Antibody Fv design against a DUF4253 domain-containing protein

The target is a DUF4253 domain-containing protein from Gammaproteobacteria: MNEFDIIKEKKTNGANYDLSSEDIINKLIDWNSKYGVSISHVDHNRFEISFTTLPDNLEALAQDIYSFCPDIIEQGYGCLDEMIEMFEESEQLIPDSIKEQIEGVDLNDDGYGLKVLQNVMSKDKKLVLWWD

The starting Fv, with VH and VL each numbered sequentially: VH: EVQLQESGPSLVKPSQTLSLTCSVTGDSVTKYFWSWIRKFPGNKLEYMGYISRKGKTRYHPSLKSRISITRDTSKNQYYLQLNSVTTEDTATYYCASLSTGVWGAGTTVTVSS VL: DIVLTQSPATLSVTPGDSVSLSCRASQSFISILHWYQQKSHESPRLLIKYTDTLASGIPSRFSGSGSGTDFTLSINSVETEDFGMYFCQQLFFGRFTFGGGTKLEIK

Modelled complex:
């Protein structure tokens, strides 16, 4: 029994990316040994993760997270330019949370989502991972 | 004032491609994000996808393998193409600009032999 | 899947009552939520955009609030024309999701 047994209980998986519950548990065990992790709000295709300790340079971890959970970029932090356009289109103020996430990020840069992910990790140490 | 009107077949056979047109009047099809939404029997709404001002598309993951949204700026129209339909695709289809809250009247499509 | 859960599924009220309709998101990144009304054989009608902004032409008895994963549509003193279906709809990064709806009906 381990702290990630909830993944098995909820049958959490990323089947559309060929990722089983066992694959997720193994990844969490690896990250826990390196960084210290806890999970919450676990469901069939998503959970929240908190890191205790992060490396000074987040590039490798951000890439590892993206490879493990492509949707965090493809349906998440890589879509902020379009969300900003939708807010502007509707003459709505851009939320402060988005402004924080994109701080220092060039949204015209290919792969900007990975830099946003690094910003989020450095400020919050918490992410939502999902496969859809 | 922006107005949207759906057009296309009311009946499509299983395994065929459903093709719908949204005609936009009152503003340019390049000005907003344009969406397709459908309502199933039983009143469940499903967001299908959008095309952005720059022509970028994003689709609901469950439809990603068989959906296409395109536009024609010269006709001021945008389109839905849904491949390999089944009876479960029977619905009322709406085009909409979700940022402005403007919807078309909807068009009912039945998928049946 | 990012899920919007609306509760209650059906809400029976007398005209003049004030009510609140709940919409909960399974995840929270950015709090963007729209509320729609849909009556039989009509297109959805936008009531509240971006969580709390009243759409053009919508009576002030409608209001929206919420943040994170919890959102509320309030109707102050329900009128007979208010009966029908109510849907929440969110933008969650690059995709939209609709709730299952709440039916507002006469008691």
């Amino acid at each position: 029994m381990n702290e990630f047994d909830i993944i098995k209980e909820k049958k959490t998986n990323g089947a559309n990316y060929d990722l089983s519950s066992e694959d997720i548990i193994n990844k969490l065990i690896d990250w826990n040994s390196k960084y210290g992790v806890s999970i919450s709000h676990v469901d069939h295709n998503r959970f929240e993760i908190s890191f205790t300790t992060l490396p000074d340079n987040l590039e490798a971890l951000a890439q590892d997270i993206y490879s493990f959970c492509p949707d965090i970029i493809e349906q998440g932090y890589g879509c902020l330019d379009e969300m900003i356009e939708m807010f502007e289109e509707s003459e709505q103020l851009i939320p402060d949370s988005i402004k924080e996430q994109i701080e220092g990020v060039d949204l015209n840069d290919d792969g900007y989502g990975l830099k946003v992910l690094q910003n989020v990790m450095s400020k919050d140490k918490k992410l939502v991972l999902w496969w859809d | 004032e922006v107005q949207l009107q759906e057009s296309g077949p009311s009946l499509v056979k299983p395994s065929q491609t459903l093709s719908l047109t949204c005609s936009v009047t009152g503003d340019s099809v390049t000005k907003y994000f344009w969406s397709w939404i459908r309502k199933f029997p039983g009143n469940k709404l499903e967001y299908m996808g959008y095309i952005s001002r720059k022509g970028k598309t994003r689709y609901h993951p469950s439809l990603k393998s068989r959906i296409s949204i395109t536009r024609d700026t010269s006709k001021n129209q945008y389109y839905l193409q849904l491949n390999s339909v089944t009876t479960e695709d029977t619905a009322t289809y709406y085009c909409a600009s979700l940022s402005t809250g403007v919807w078309g009247a909807g068009t009912t499509v039945t998928v049946s032999s | 899947d990012i899920v919007l859960t609306q509760s209650p599924a059906t809400l029976s009220v007398t005209p003049g009552d004030s009510v609140s309709l709940s919409c909960r998101a399974s995840q929270s990144f950015i709090s963007i939520l729209h509320w729609y009304q849909q009556k039989s054989h009509e297109s959805p009608r936008l009531l509240i955009k971006y969580t709390d902004t009243l759409a053009s032409g919508i009576p002030s008895r409608f209001s929206g609030s919420g943040s994170g994963t919890d959102f509320t549509l309030s109707i102050n003193s329900v009128e007979t024309e208010d009966f029908g279906m109510y849907f929440c709809q969110q933008l969650f990064f690059g995709r939209f999701t609709f709730g299952g709806g709440t039916k507002l009906e006469i008691k």

All structures and effects on binding here are computed, not measured, and reflect how a structure prediction model judges the interface.

1. The first trial is VH R58H, in CDR-H2. Arg58 forms a salt bridge with target Glu82, lies against it and Cys79, and hydrogen-bonds to the target backbone at Glu74. Predicted affinity falls, and the starting design remains the running best. Histidine still touches and hydrogen-bonds to Glu82, but the salt bridge and the contacts with Glu74 and Cys79 are gone. The position probably needs arginine's reach and charge.

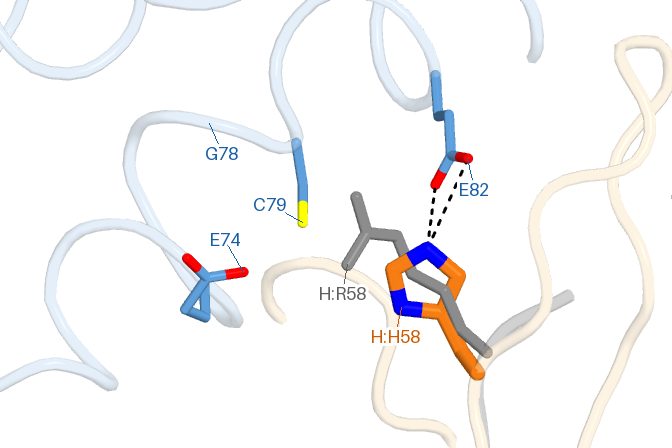
VH R58H beside target Glu74, Cys79 and Glu82, with the old side chain in gray, the new one in orange and target residues in blue. Each close-up shows one of several predicted models, with close polar atoms joined by dashes; some don't hold up in repeat predictions, and the text doesn't count them.

2. Next comes VH F33M + VL R95Y. VH Phe33 lies across the target's helical residues Glu82, Glu85 and Met86, while VL Arg95 pairs with target Asp132. Predicted affinity is about unchanged, and neither edit is kept. Methionine covers the same patch and also rests on target Glu89, and tyrosine replaces the Asp132 salt bridge with a hydrogen bond. Both look like workable substitutes, although a gain from one could mask a loss from the other.

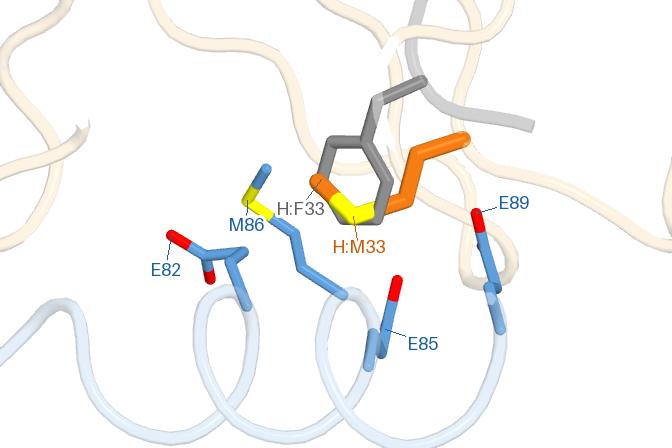
VH F33M with target Glu82, Glu85, Met86 and Glu89.

3. In VH R53H + VL Y50W, the arginine being replaced forms a salt bridge with target Glu85. The tyrosine, in CDR-L2, sits against target Phe87, Ser90 and Gln92 and hydrogen-bonds to Ser90 and the Met86 backbone. The pair decreases predicted affinity and is dropped. Histidine trades the salt bridge for a hydrogen bond to target Glu89, while tryptophan keeps the packing but makes neither of tyrosine's hydrogen bonds. Either polar loss could be responsible.

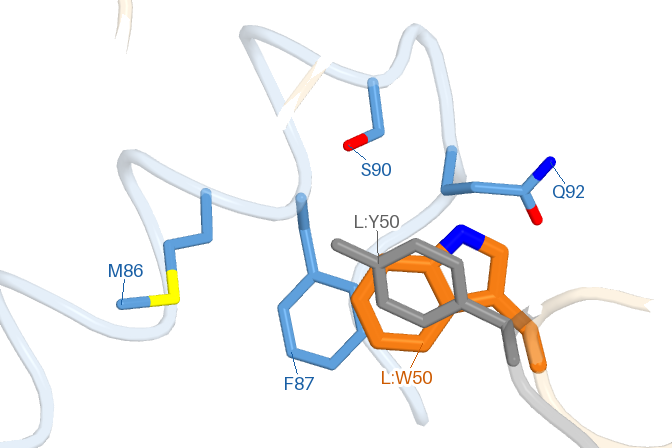
VL Y50W with target Met86, Phe87, Ser90 and Gln92.

4. VL Y50L changes that same tyrosine alone, removing its ring and hydroxyl from beside target Phe87 and Ser90. Predicted affinity falls, so tyrosine stays. Leucine reaches target Phe87 and Gln92 but loses the packing against Ser90 and both hydrogen bonds. Together with the tryptophan variant, this suggests that hydrophobic bulk is not enough at this partly polar site.

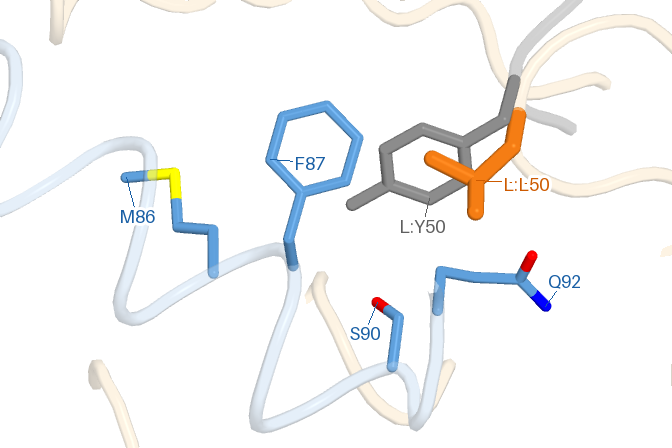
VL Y50L among target Met86, Phe87, Ser90 and Gln92.

5. VL G94K puts a long, charged side chain into CDR-L3, where glycine only grazes target Gln75 and Cys79. Predicted affinity decreases, and the edit is discarded. The complex cannot be modelled with confidence, so there are no new contacts to interpret. Lysine may be too long for the space, or its charge may be costly to bury.

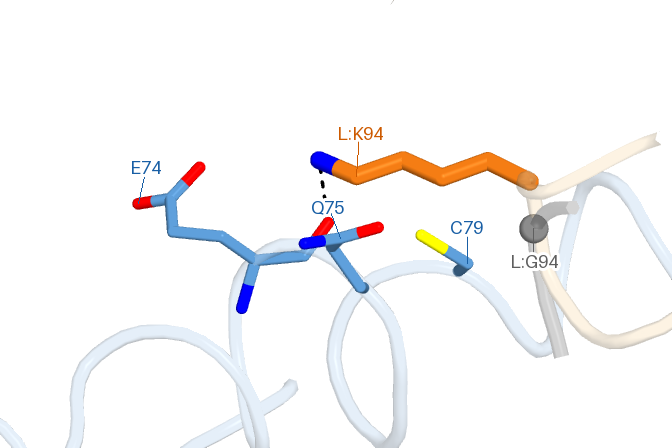
The site of VL G94K, with target Glu74, Gln75 and Cys79.

6. VL F93K alters the neighbouring position. Phe93 nestles among target Gln75, Gly76, Tyr77, Leu80, Met83 and Trp130, a largely hydrophobic pocket between helical and strand residues. Predicted affinity falls sharply, and the running best stands. No reliable binding geometry emerges. The likely problem is that lysine gives up the aromatic surface and would have to shed water to enter a nonpolar site.

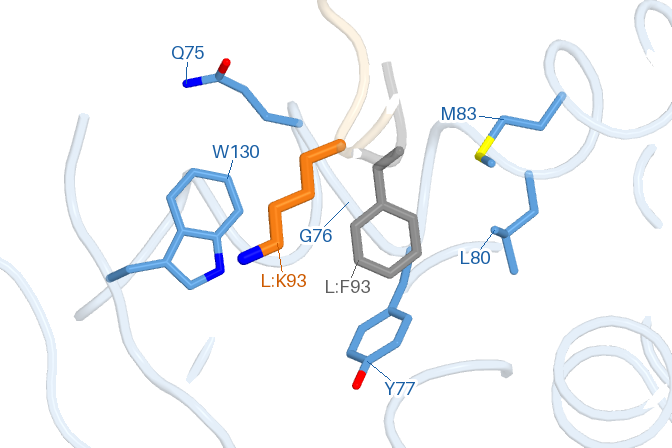
The site of VL F93K, with target Tyr77, Leu80, Met83 and Trp130.

7. VH F33W + VH Y50L changes two aromatics that both lean on target Glu82 and Met86. Phe33 also covers target Glu85, and VH Tyr50 hydrogen-bonds to Glu82. There is a large decrease in predicted affinity, and both edits are set aside. The Fv's placement is now uncertain. Tryptophan may crowd the helix, and leucine cannot supply the hydrogen bond, but the trial does not separate these effects.

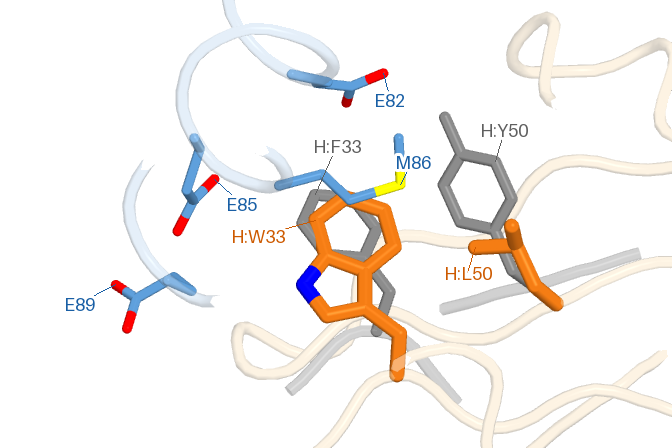
The sites of VH F33W + VH Y50L, with target Glu82, Glu85, Met86 and Glu89.

8. VH F33K + VH K56N replaces the ring over target Met86 along with a CDR-H2 lysine that forms a salt bridge with target Glu82. Predicted affinity falls steeply, so neither is carried forward. The modelled complex is too uncertain to read. Lysine at VH 33 might seem suited to the nearby glutamates, but it probably covers the helix's nonpolar surface poorly. Removing the charge at VH 56 may add to the cost.

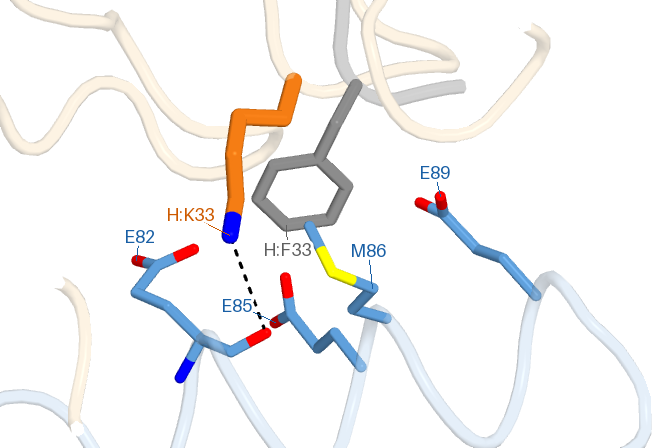
The site of VH F33K, with target Glu82, Glu85, Met86 and Glu89.

9. VL F93G removes the side chain that sits among target Tyr77, Leu80, Met83 and Trp130. Predicted affinity decreases, and phenylalanine is retained. Glycine only brushes target Gln75, Cys79 and Met83, leaving the pocket unfilled. The penalty is smaller than with lysine, which suggests that a vacancy here costs less than a charge.

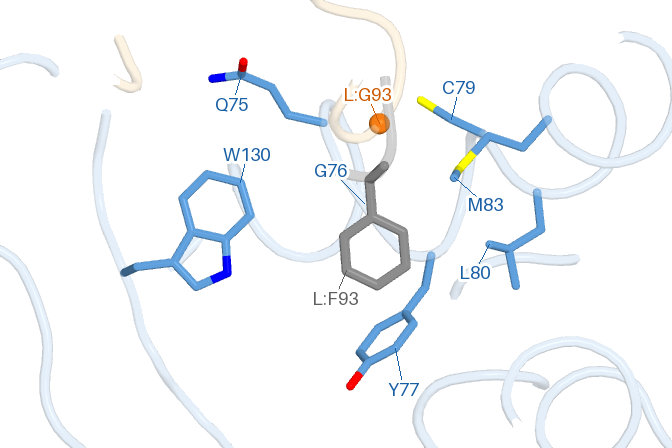
VL F93G with target Gln75, Tyr77, Cys79, Leu80, Met83 and Trp130.

10. VH F33D is a single edit to the CDR-H1 ring that spans target Glu82, Glu85 and Met86. Predicted affinity falls a long way, leaving the starting design as the running best. No dependable structure is obtained, but aspartate would both remove hydrophobic cover and bring a negative charge near the target's glutamates. Of the replacements tried here, only flexible, nonpolar methionine appears in a design that holds level.

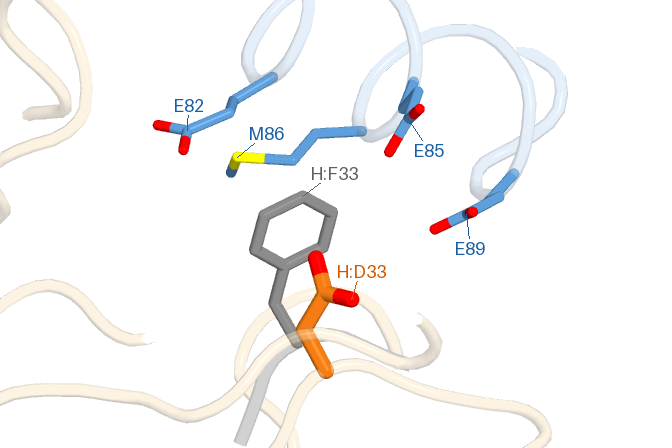
The site of VH F33D, with target Glu82, Glu85, Met86 and Glu89.

11. VL F92G + VL F96A takes two rings out of CDR-L3. Phe92 makes only glancing contact with target Gln75, whereas Phe96 presses against target Met86. With this pair predicted affinity decreases, so both rings stay. Glycine just skims target Met83, alanine has no consistent partner, and VL Gln27 and Phe29 lose their packing against target Arg46 and Val128, respectively. Reduced cover of Met86 or a looser loop could account for the result.

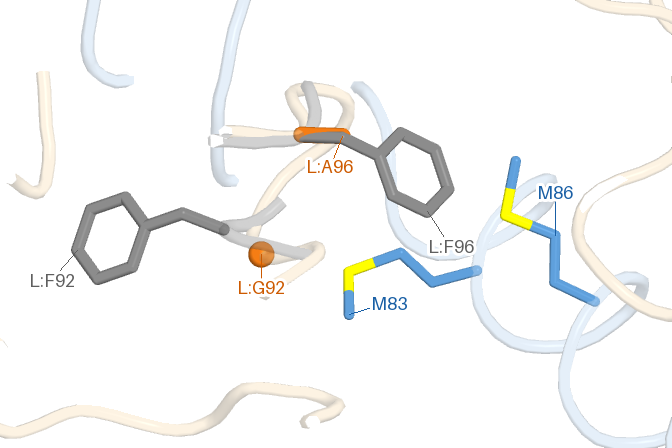
VL F92G + VL F96A with target Met83 and Met86.

12. VL G94T gives a short, branched side chain to the glycine at the edge of target Gln75 and Cys79. Predicted affinity rises, and this design becomes the running best. Threonine tucks against target Cys79 and Met86, and VL Ile30 gains contact with target Pro95, though some packing against target Glu82 and Val128 is lost. A compact residue seems to fill a gap that does not suit lysine.

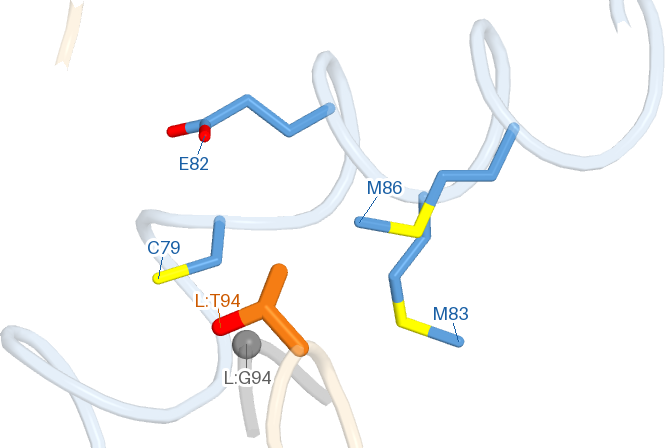
VL G94T with target Cys79, Glu82, Met83 and Met86.

13. With VL Thr94 in place, VH K56R exchanges the lysine paired with target Glu82 for another basic residue. Predicted affinity holds about level, and lysine is kept. Arginine preserves the salt bridge and adds packing against Glu82, but VH Arg53 loses its salt bridge to target Glu85. The gain and loss may simply cancel.

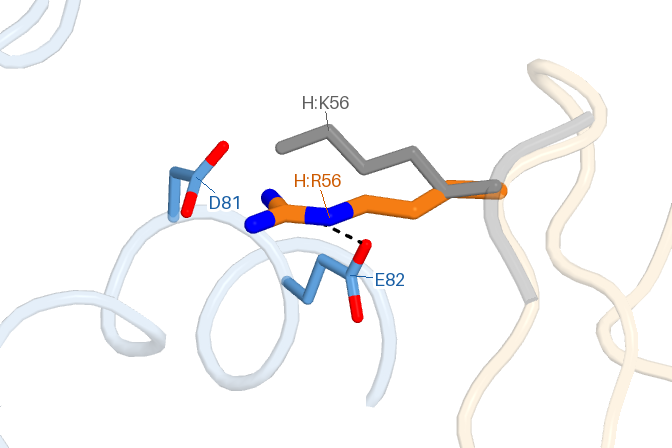
VH K56R beside target Asp81 and Glu82.

14. VL I30V + VL K49Q combines a CDR-L1 edit with a framework edit. Ile30 touches target Pro95 and Ile98, and Lys49 hydrogen-bonds to the backbone of target Ser90. Predicted affinity falls relative to the running best, and the pair is left behind. Valine keeps Pro95 but no longer reaches Ile98, while glutamine loses the hydrogen bond and scarcely meets target Ser90 and Gln92. Shorter reach at either position could explain it.

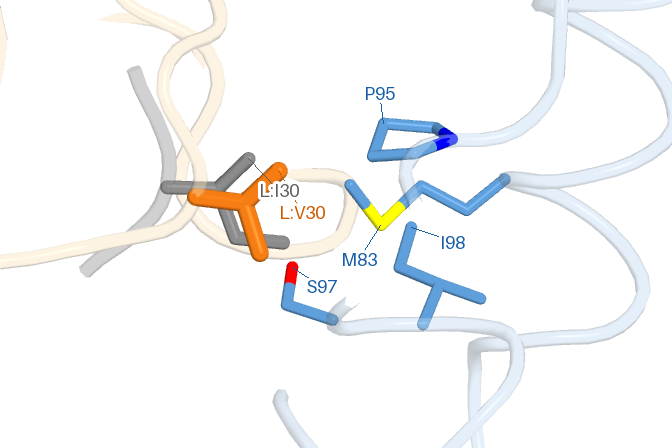
VL I30V with target Met83, Pro95, Ser97 and Ile98.

15. The next trial is VL Q27R + VL Y50N. In the running best, Gln27 hydrogen-bonds to target Arg46, and VL Tyr50 lies against target Phe87, Ser90 and Gln92, with a hydrogen bond to Ser90. Predicted affinity decreases, and neither edit is adopted. The new arginine touches Arg46, bringing like charges together, and asparagine holds on only to Gln92. Repulsion and lost aromatic packing are both plausible causes.

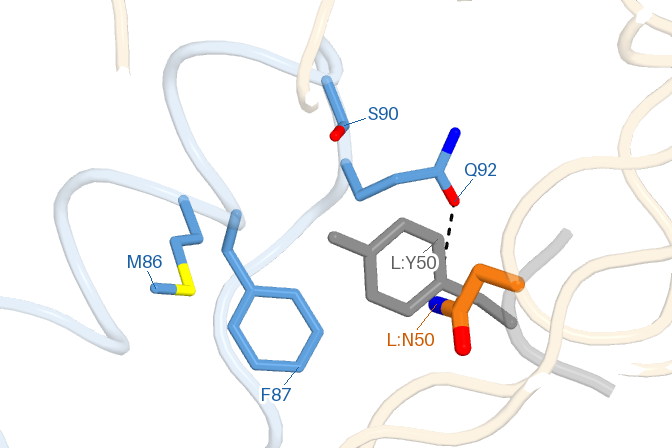
VL Y50N with target Met86, Phe87, Ser90 and Gln92.

16. VL I32L + VL L91Q changes two aliphatic contacts: Ile32 in CDR-L1 rests on target Phe87, and Leu91 in CDR-L3 on target Met86. Predicted affinity increases greatly, and both edits join the running best. Leu32 still meets Phe87, while Gln91 only lightly touches target Met83 and Met86. Elsewhere, VL contacts with target Arg46, Gln75 and Pro95 are lost. The contacts do not explain the gain, and neither edit can be credited alone.

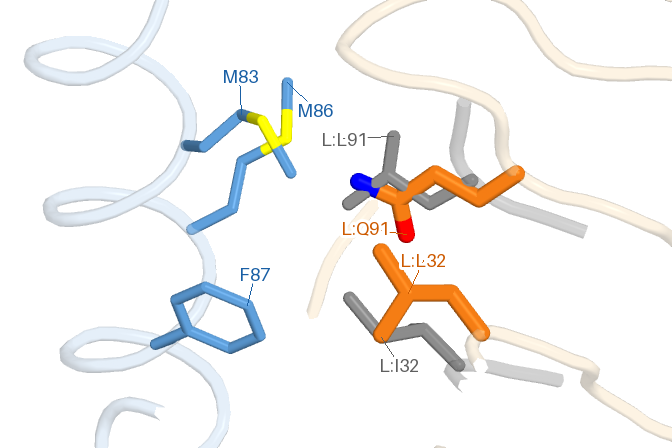
VL I32L + VL L91Q with target Met83, Met86 and Phe87.

The best design overall carries VL I32L + VL L91Q + VL G94T with VH unchanged, and its predicted affinity is far above that of the start: VH: EVQLQESGPSLVKPSQTLSLTCSVTGDSVTKYFWSWIRKFPGNKLEYMGYISRKGKTRYHPSLKSRISITRDTSKNQYYLQLNSVTTEDTATYYCASLSTGVWGAGTTVTVSS VL: DIVLTQSPATLSVTPGDSVSLSCRASQSFISLLHWYQQKSHESPRLLIKYTDTLASGIPSRFSGSGSGTDFTLSINSVETEDFGMYFCQQQFFTRFTFGGGTKLEIK

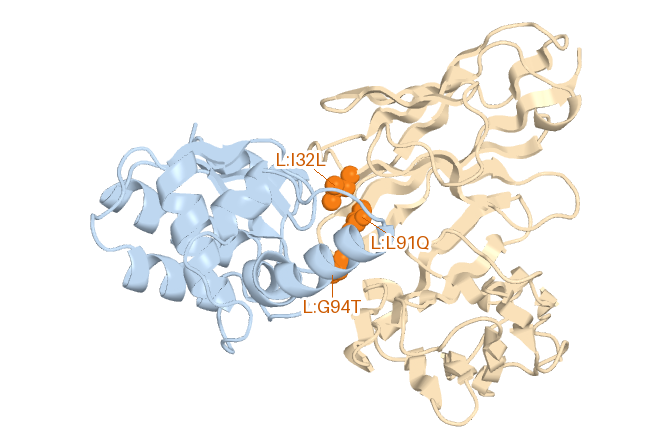
The whole final complex, with the target in pale blue, the Fv in pale orange and the side chains of VL Leu32, Gln91 and Thr94 as orange spheres.

For this target, the predictions favor a hydrophobic core bordered by basic residues, as in the confidently modelled final interface. VL Phe93 fills the pocket lined by target Tyr77, Leu80, Met83 and Trp130. VH Phe33, VH Tyr50, VH Leu98 and VL Phe96 gather around target Met86. VH 33 appears to need a nonpolar side chain of about phenylalanine's or methionine's size, and VL 94 does better with compact threonine than with glycine or lysine. Beside target Phe87 and Gln92, tyrosine is the preferred residue among those tried at VL 50. VL Leu32 and Gln91 are favored as a pair, for reasons that remain unclear.

Around that core, the predictions favor positive charges facing the target's acids: VH Arg58 at Glu82, VH Arg53 and Lys54 at Glu85, and VL Arg95 at Asp132. The evidence is clearest for VH Arg58, while a hydrogen-bonding tyrosine may suffice at VL 95. They argue against charged residues at VH 33, lysine at VL 93 or 94, and stripping the rings from CDR-L3. Less certainly, they also disfavor a positive charge at VL 27, next to target Arg46.